The target was the transcriptional regulator MraZ from Cytophagales.

Target sequence: MSLSLTGEYDCKLDPKGRLVLPAKVKAALPDAYANQLVLVRGLEPCLVLYPRSAWDVIQARVMALDEFNEEYRQFQRNFLRGVTEVELDNIGRFLLPGSMRRYAGLEKEAIIVGLGNRCELWDPARYDDYLIKDPGEFSKLAQKFVSLSPDTPGSPALSA

Starting minibinder sequence: DDEVDDDLALAAVELMRDTLGDRIEAEYFRRREGDENYYYFYYRFRGEERVYVFRDFDDLFDFMMRKFLEFKRLANQ

Folding the sequences together gives this model.
Amino acid sequence: MSLSLTGEYDCKLDPKGRLVLPAKVKAALPDAYANQLVLVRGLEPCLVLYPRSAWDVIQARVMALDEFNEEYRQFQRNFLRGVTEVELDNIGRFLLPGSMRRYAGLEKEAIIVGLGNRCELWDPARYDDYLIKDPGEFSKLAQKFVSLSPDTPGSPALSA
Amino acid sequence: DDEVDDDLALAAVELMRDTLGDRIEAEYFRRREGDENYYYFYYRFRGEERVYVFRDFDDLFDFMMRKFLEFKRLANQ
């Protein structure tokens, strides 16, 4: 069964740093390990929340990288840094550790955004800033790359 | 899984940006055409601007890691 976490939800943190997972997000979690989630630092200044089953797939793939390769070891360390297991309580709350809240700038409010196999957790002001940025910048870059012809390997000779 | 591939490649791009700062621009994207995926890696480093296309994700990822090593070595010269 494919995960389909979707939607955008305004949420509040309680004084202890807990959030109630939106009911639609909770309902979309797989039955296995439904109350077990994994929290990681986002590539943007946000947090990312995975169902445990989705994280297990990612972790297995990262752990299969050749550990005797220095670049892969650096990637593994960076990718897996600070990964934190969290669990939903009986009313669907989970705790955001203090270090995670500081990283993402979360105080009293958060926005949860479903992105298929995961959610992102954002400070509202940071999220608004990221939404206002030019959403076509990726498209402009892709159009630039198309001029390099997809039928020819984009492999120019490189100087070392 | 396409989403896992994307997550890994984007994490590699971010590792390059974190390590090399303003000395690099790097991007990854994927296009699906029919039943086939095309994986793109873009960079600009020391005035050189390149894009590469791959049809196999593992080939793209291995290439990204090899270029990351090269960029680090050149940045230390």

The structures, and whether each change strengthened or weakened binding, were predicted by computation and were not checked by experiment.

## Round 1: position 14

Binder glutamate 14, in the first helix, was changed to arginine, and predicted binding was stronger. The glutamate had only grazed target Leu43. Arg14 rested against that leucine and hydrogen-bonded to target Tyr103 and the Gly42 backbone, despite lying near the positive target Arg41. These bonds may have helped, but so might removing the negative charge or the accompanying shift in the binder's placement. This variant became the baseline.

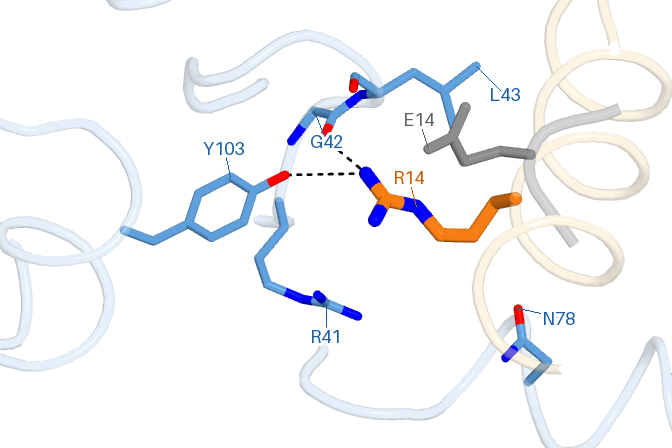
Binder glutamate 14 (gray) to arginine (orange), with target Arg41, Gly42, Leu43, Asn78 and Tyr103 in blue. These views use one predicted model apiece and draw its polar contacts as dashes; the discussion ignores those that don't recur across predictions.

## Round 2: position 61

Changing phenylalanine 61 to tryptophan, in the binder's second helix, reduced predicted binding. The phenylalanine had nestled among target Leu65, Tyr72 and Phe75. Tryptophan lost the Tyr72 contact, and binder Val4, Leu8 and Ala12 also gave up packing, suggesting that the larger ring fitted poorly and disturbed the neighboring helix. Phe61 was retained.

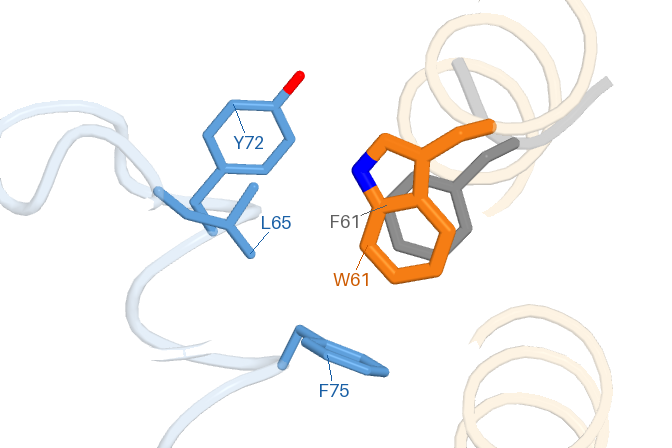
Binder phenylalanine 61 to tryptophan, with target Leu65, Tyr72 and Phe75.

## Round 3: position 38

In the binder's second strand, tyrosine 38 was changed to valine, leaving predicted binding essentially unchanged. Neither side chain made a consistent contact with the target, so the aromatic ring apparently contributed little. The baseline stayed as it was.

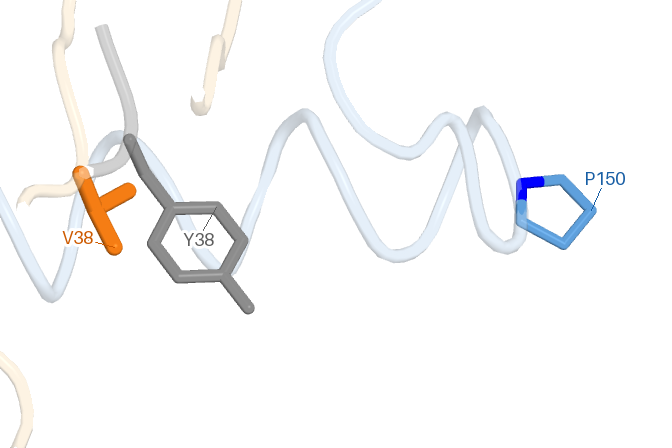
Binder tyrosine 38 to valine, with target Pro150.

## Round 4: positions 13, 40 and 55

This round combined valine 13 to leucine, tyrosine 40 to isoleucine and arginine 55 to valine. The calculation showed no clear preference. In the binder's first helix, Leu13 lay against target Leu43 as valine had. Strand position 40 had no lasting contact with either side chain, and loop residue Val55 only brushed target Ser155. Binder Arg14 lost its packing against target Leu43. None of the changes was kept.

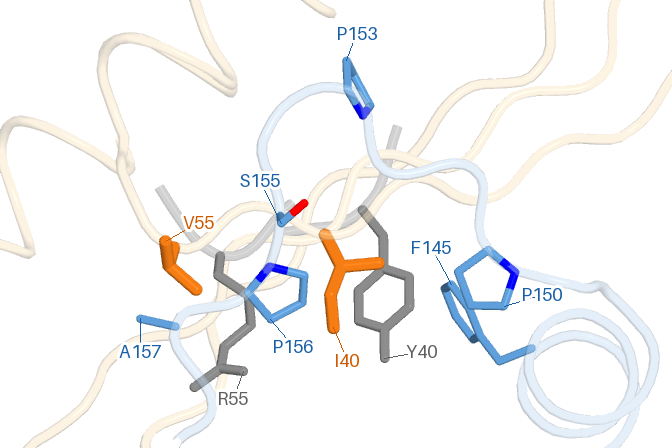
Binder arginine 55 to valine and tyrosine 40 to isoleucine, with target Phe145, Pro150, Pro153, Ser155, Pro156 and Ala157.

## Round 5: positions 14, 38 and 69

Arginine 14 to alanine, tyrosine 38 to leucine and leucine 69 to glycine were made together, and predicted binding improved. Binder Ala14 gave up the arginine's hydrogen bonds but no longer placed a positive charge beside target Arg41. Position 38 still lacked a stable contact, and position 69, in the second helix, still only skimmed target Glu71.

The binder shifted, bringing its Leu8 against target Phe79, its Phe68 against target Glu71 and its Glu49 into a salt bridge with target Lys144, while some other contacts lapsed. Relief of charge repulsion was a plausible contributor, although no change was isolated. All three entered the baseline.

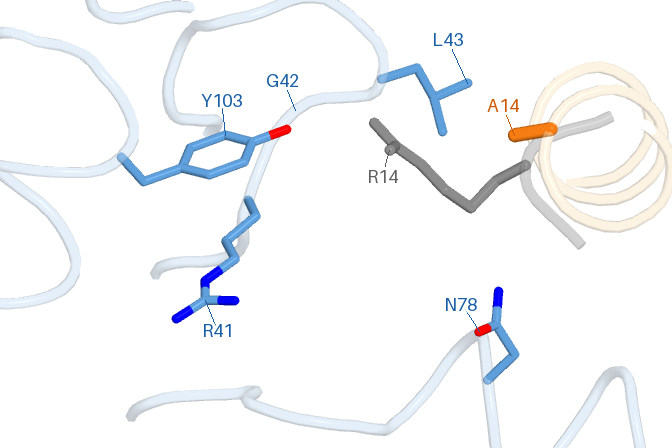
Binder arginine 14 to alanine, with target Arg41, Gly42, Leu43, Asn78 and Tyr103.

## Round 6: positions 8, 12 and 72

The changes were leucine 8 to tyrosine, alanine 12 to phenylalanine and lysine 72 to tyrosine. Predicted binding was far weaker. In the baseline's first helix, Leu8 had touched target Arg61, Phe75 and Phe79, and Ala12 had sat against that same Phe75. From the second helix, binder Lys72 had formed a salt bridge with target Glu71 and a hydrogen bond with target Gln74.

The variant could not be placed reliably on the target, so its contacts were unknown. Crowding by the new rings and loss of the charge pair were both possible causes. It was discarded.

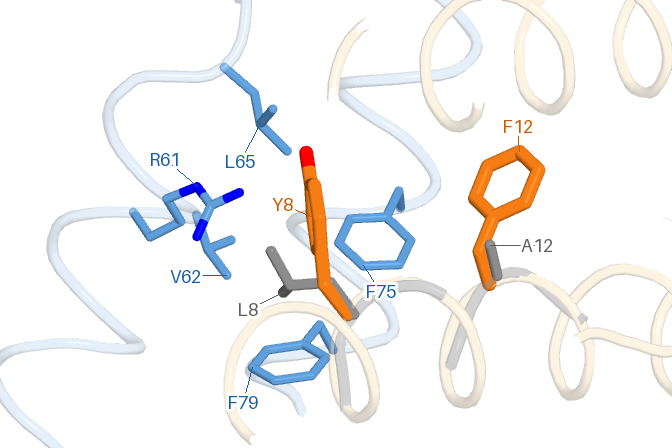
Binder leucine 8 to tyrosine and alanine 12 to phenylalanine, overlaid on the earlier design's pose, with target Arg61, Val62, Leu65, Phe75 and Phe79.

## Round 7: positions 7 and 42

Aspartate 7 to alanine, paired with tyrosine 42 to tryptophan, was favored by the calculation. In the binder's first helix, Asp7 had made a hydrogen bond to target Tyr50 and a salt bridge with target Arg118, whereas alanine lightly touched target Tyr50 and Phe79. On the second strand, Trp42 kept the tyrosine's contact with target Phe145 and also reached target Leu141.

The gain may have come from broader ring packing, from removing a charge beside a hydrophobic surface, or from both. The pair was carried forward.

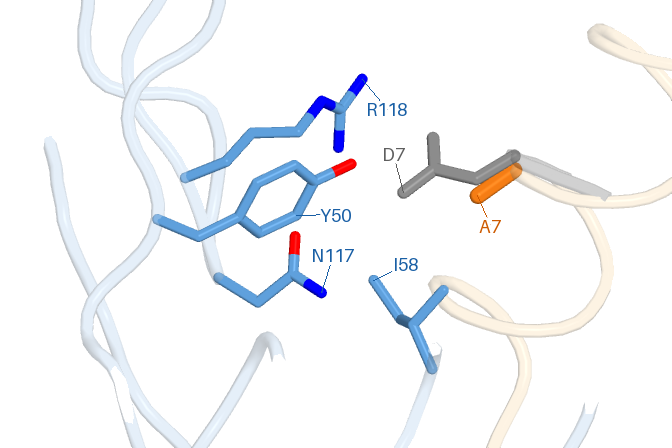
Binder aspartate 7 to alanine, with target Tyr50, Ile58, Asn117 and Arg118.

## Round 8: position 50

Arginine 50, in the binder's third strand, was changed to glutamate, and predicted binding was greatly reduced. The arginine had made only glancing contact with target Leu158, and glutamate found no steady partner. Packing rearranged elsewhere, with binder Ala12 leaving target Phe75 and binder Leu15 leaving target Gln74. The local contacts did not explain so large a loss, though a longer-range effect of reversing the charge was possible. Arg50 stayed.

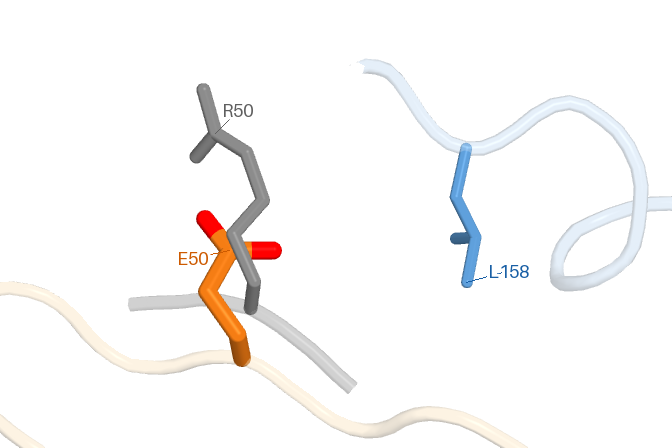
Binder arginine 50 to glutamate, with target Leu158.

## Round 9: positions 8 and 63

Leucine 8 to tyrosine, together with phenylalanine 63 to valine, was disfavored by the calculation. Binder Tyr8 kept the leucine's contacts with target Arg61, Val62 and Phe75, added target Phe79, and hydrogen-bonded to the target backbone at Ile58 and Val62. Position 63, in the second helix, had no persistent target contact before or after.

The added contacts therefore did not account for the result. Tyrosine may have strained the fit, or valine may have supported the binder's own fold less well. Neither was adopted.

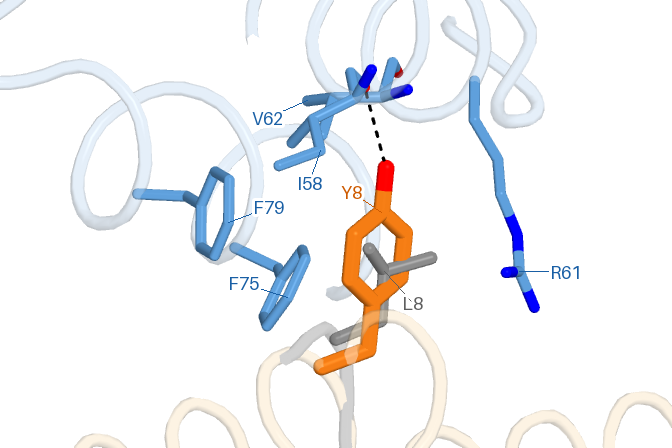
Binder leucine 8 to tyrosine, with target Ile58, Arg61, Val62, Phe75 and Phe79.

## Round 10: position 51

With valine 51 changed to asparagine in the binder's third strand, predicted binding was about the same. Valine had leaned on target Phe145 and Leu148, while the polar asparagine kept only Leu148. The loss was perhaps tolerated because binder Trp42 also covered target Phe145. The baseline kept valine.

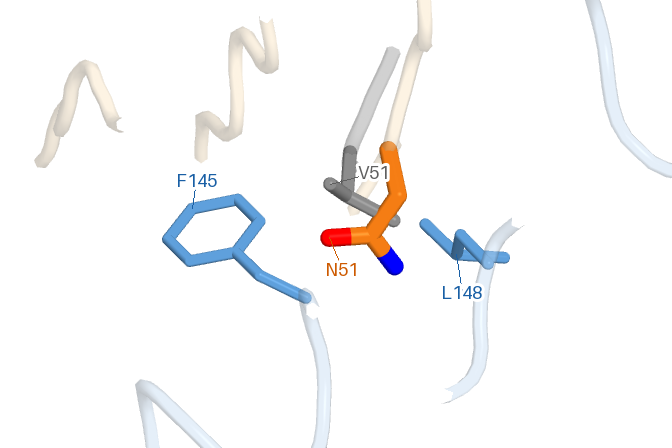
Binder valine 51 to asparagine, with target Phe145 and Leu148.

## Round 11: position 5

Changing aspartate 5 to asparagine, early in the first helix, made no appreciable difference to predicted binding. The salt bridge with target Arg61 became a hydrogen bond, and binder Met65 gained contact with target Phe75. A neutral polar partner appeared sufficient for this arginine. The change was not taken forward.

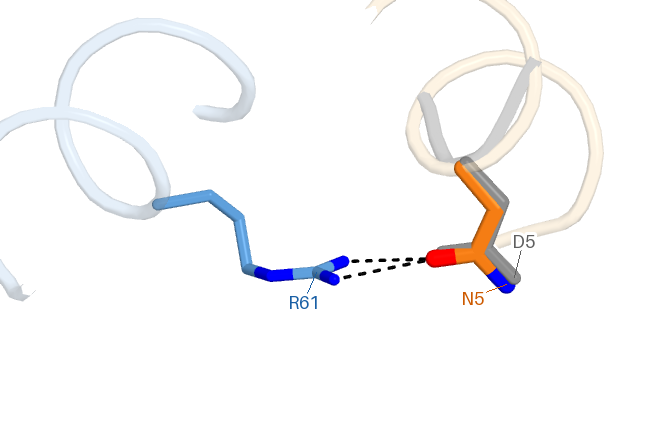
Binder aspartate 5 to asparagine, with target Arg61.

## Round 12: position 7

Changing alanine 7 to leucine made predicted binding stronger. Alanine had scarcely reached target Tyr50 and Phe79, whereas leucine settled against target Ile58 and Phe79. The longer nonpolar side chain probably covered hydrophobic surface that alanine had left open. The gain came even though binder Asp58 lost its salt bridge with target Arg61 and binder Glu3 its contact with target Asn117. Leu7 joined the baseline.

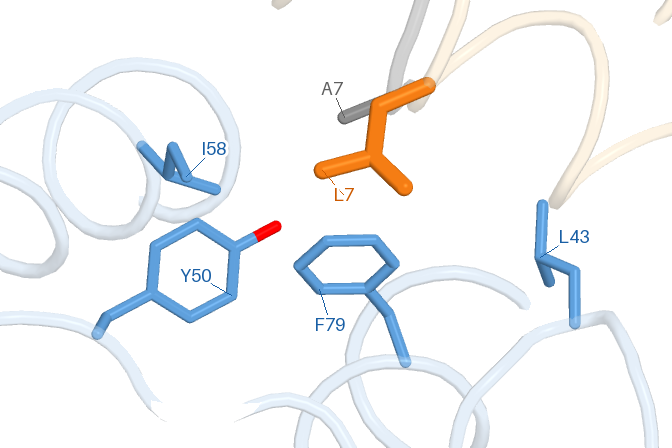
Binder alanine 7 to leucine, with target Leu43, Tyr50, Ile58 and Phe79.

## Round 13: position 68

Phenylalanine 68 to isoleucine, in the second helix, left predicted binding about level. The ring had lain against target Glu71 and Gln74, and isoleucine merely grazed the latter. Meanwhile, target Phe75 gained contact with binder Met65 and lost it with binder Ala12. The ring's packing against polar side chains seemed dispensable, but the baseline kept Phe68.

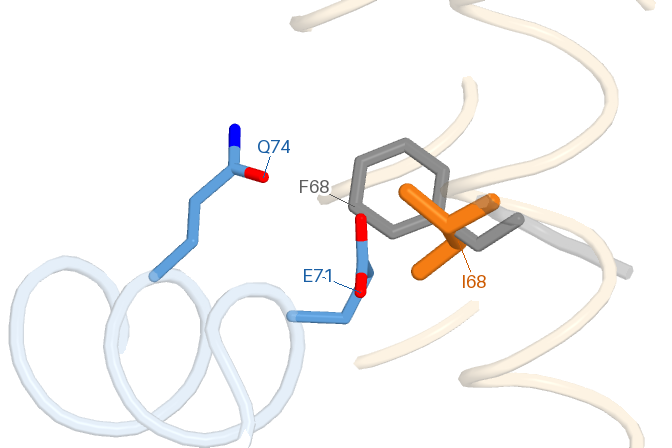
Binder phenylalanine 68 to isoleucine, with target Glu71 and Gln74.

## Round 14: position 3

Near the binder's amino terminus, glutamate 3 to lysine was neither favored nor disfavored by the calculation. Glutamate had formed a salt bridge with target Arg118. Lysine put a like charge near that arginine but hydrogen-bonded to the backbone of target Leu115. The new bond may have compensated, or water may have screened the charges. Glu3 remained.

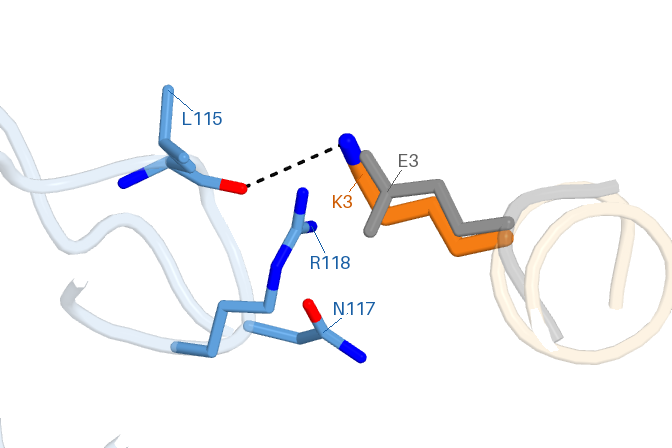
Binder glutamate 3 to lysine, with target Leu115, Asn117 and Arg118.

## Round 15: positions 14 and 68

Alanine 14 to tyrosine was combined with phenylalanine 68 to threonine, and predicted binding was effectively unchanged. Binder Tyr14 packed against target Leu43, which alanine had hardly reached, and hydrogen-bonded to target Glu44. Binder Thr68 lost the ring's packing and kept just a faint contact with target Glu71. The effects may have cancelled, or both may have been small. The baseline stood.

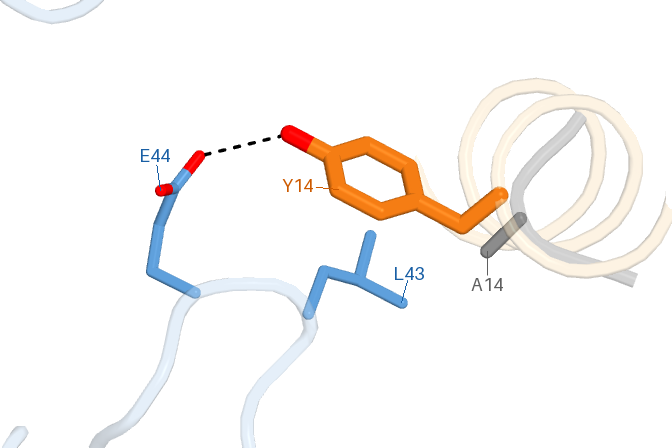
Binder alanine 14 to tyrosine, with target Leu43 and Glu44.

## Round 16: position 38

When binder leucine 38 was changed to tyrosine, predicted binding held steady. The side chain exchanged contact with target Pro150 for target Ser149, and binder Arg31 lost its hydrogen bond to the backbone of target Val146. This neutral reversal suggested that the gain in round 5 owed more to position 14 or 69. Leu38 was kept.

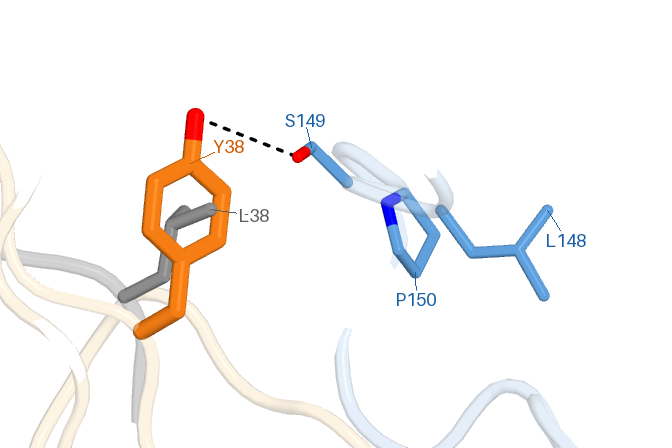
Binder leucine 38 to tyrosine, with target Leu148, Ser149 and Pro150.

## The design and its interface

The best design was the baseline set in round 12, with predicted binding far stronger than at the start. It differed from the starting binder by Leu7, Ala14, Leu38, Trp42 and Gly69.

Final sequence: DDEVDDLLALAAVALMRDTLGDRIEAEYFRRREGDENLYYFWYRFRGEERVYVFRDFDDLFDFMMRKFGEFKRLANQ

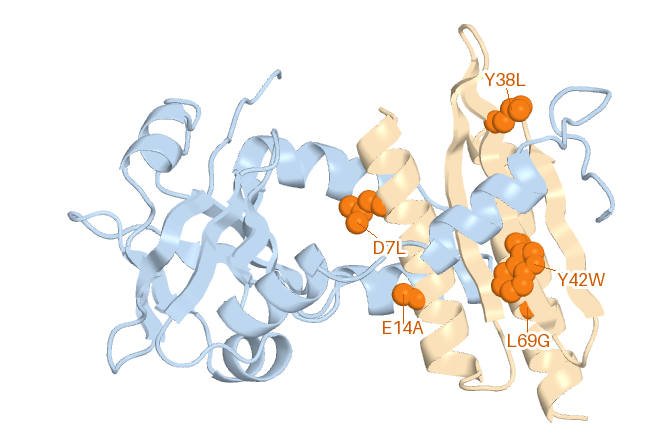
The whole final complex, with the target pale blue, the binder pale orange and side chains that differ from the start as orange spheres.

The predictions favored a binder that fitted nonpolar side chains closely around target Ile58, Leu65, Tyr72, Phe75 and Phe79. Binder Leu7, Leu8, Ala11, Ala12, Leu15 and Phe61 covered this patch, and single changes supported leucine over alanine at position 7 and phenylalanine over tryptophan at 61. On the strands, aromatic binder residues Phe29, Tyr40 and Trp42 met a second patch formed by target Phe138, Leu141 and Phe145, although tryptophan was never tested alone there.

Polar contacts were more negotiable, since the salt bridges from binder positions 3 and 5 could each be replaced without a clear predicted cost. Positions 38, 51 and 68 also tolerated substitution, and position 14 accommodated alanine or tyrosine in the combinations tried. The predictions argued against enlarging Phe61 and strongly against glutamate at position 50. They also disfavored both combinations containing tyrosine at position 8, especially the one that added aromatic rings at positions 12 and 72.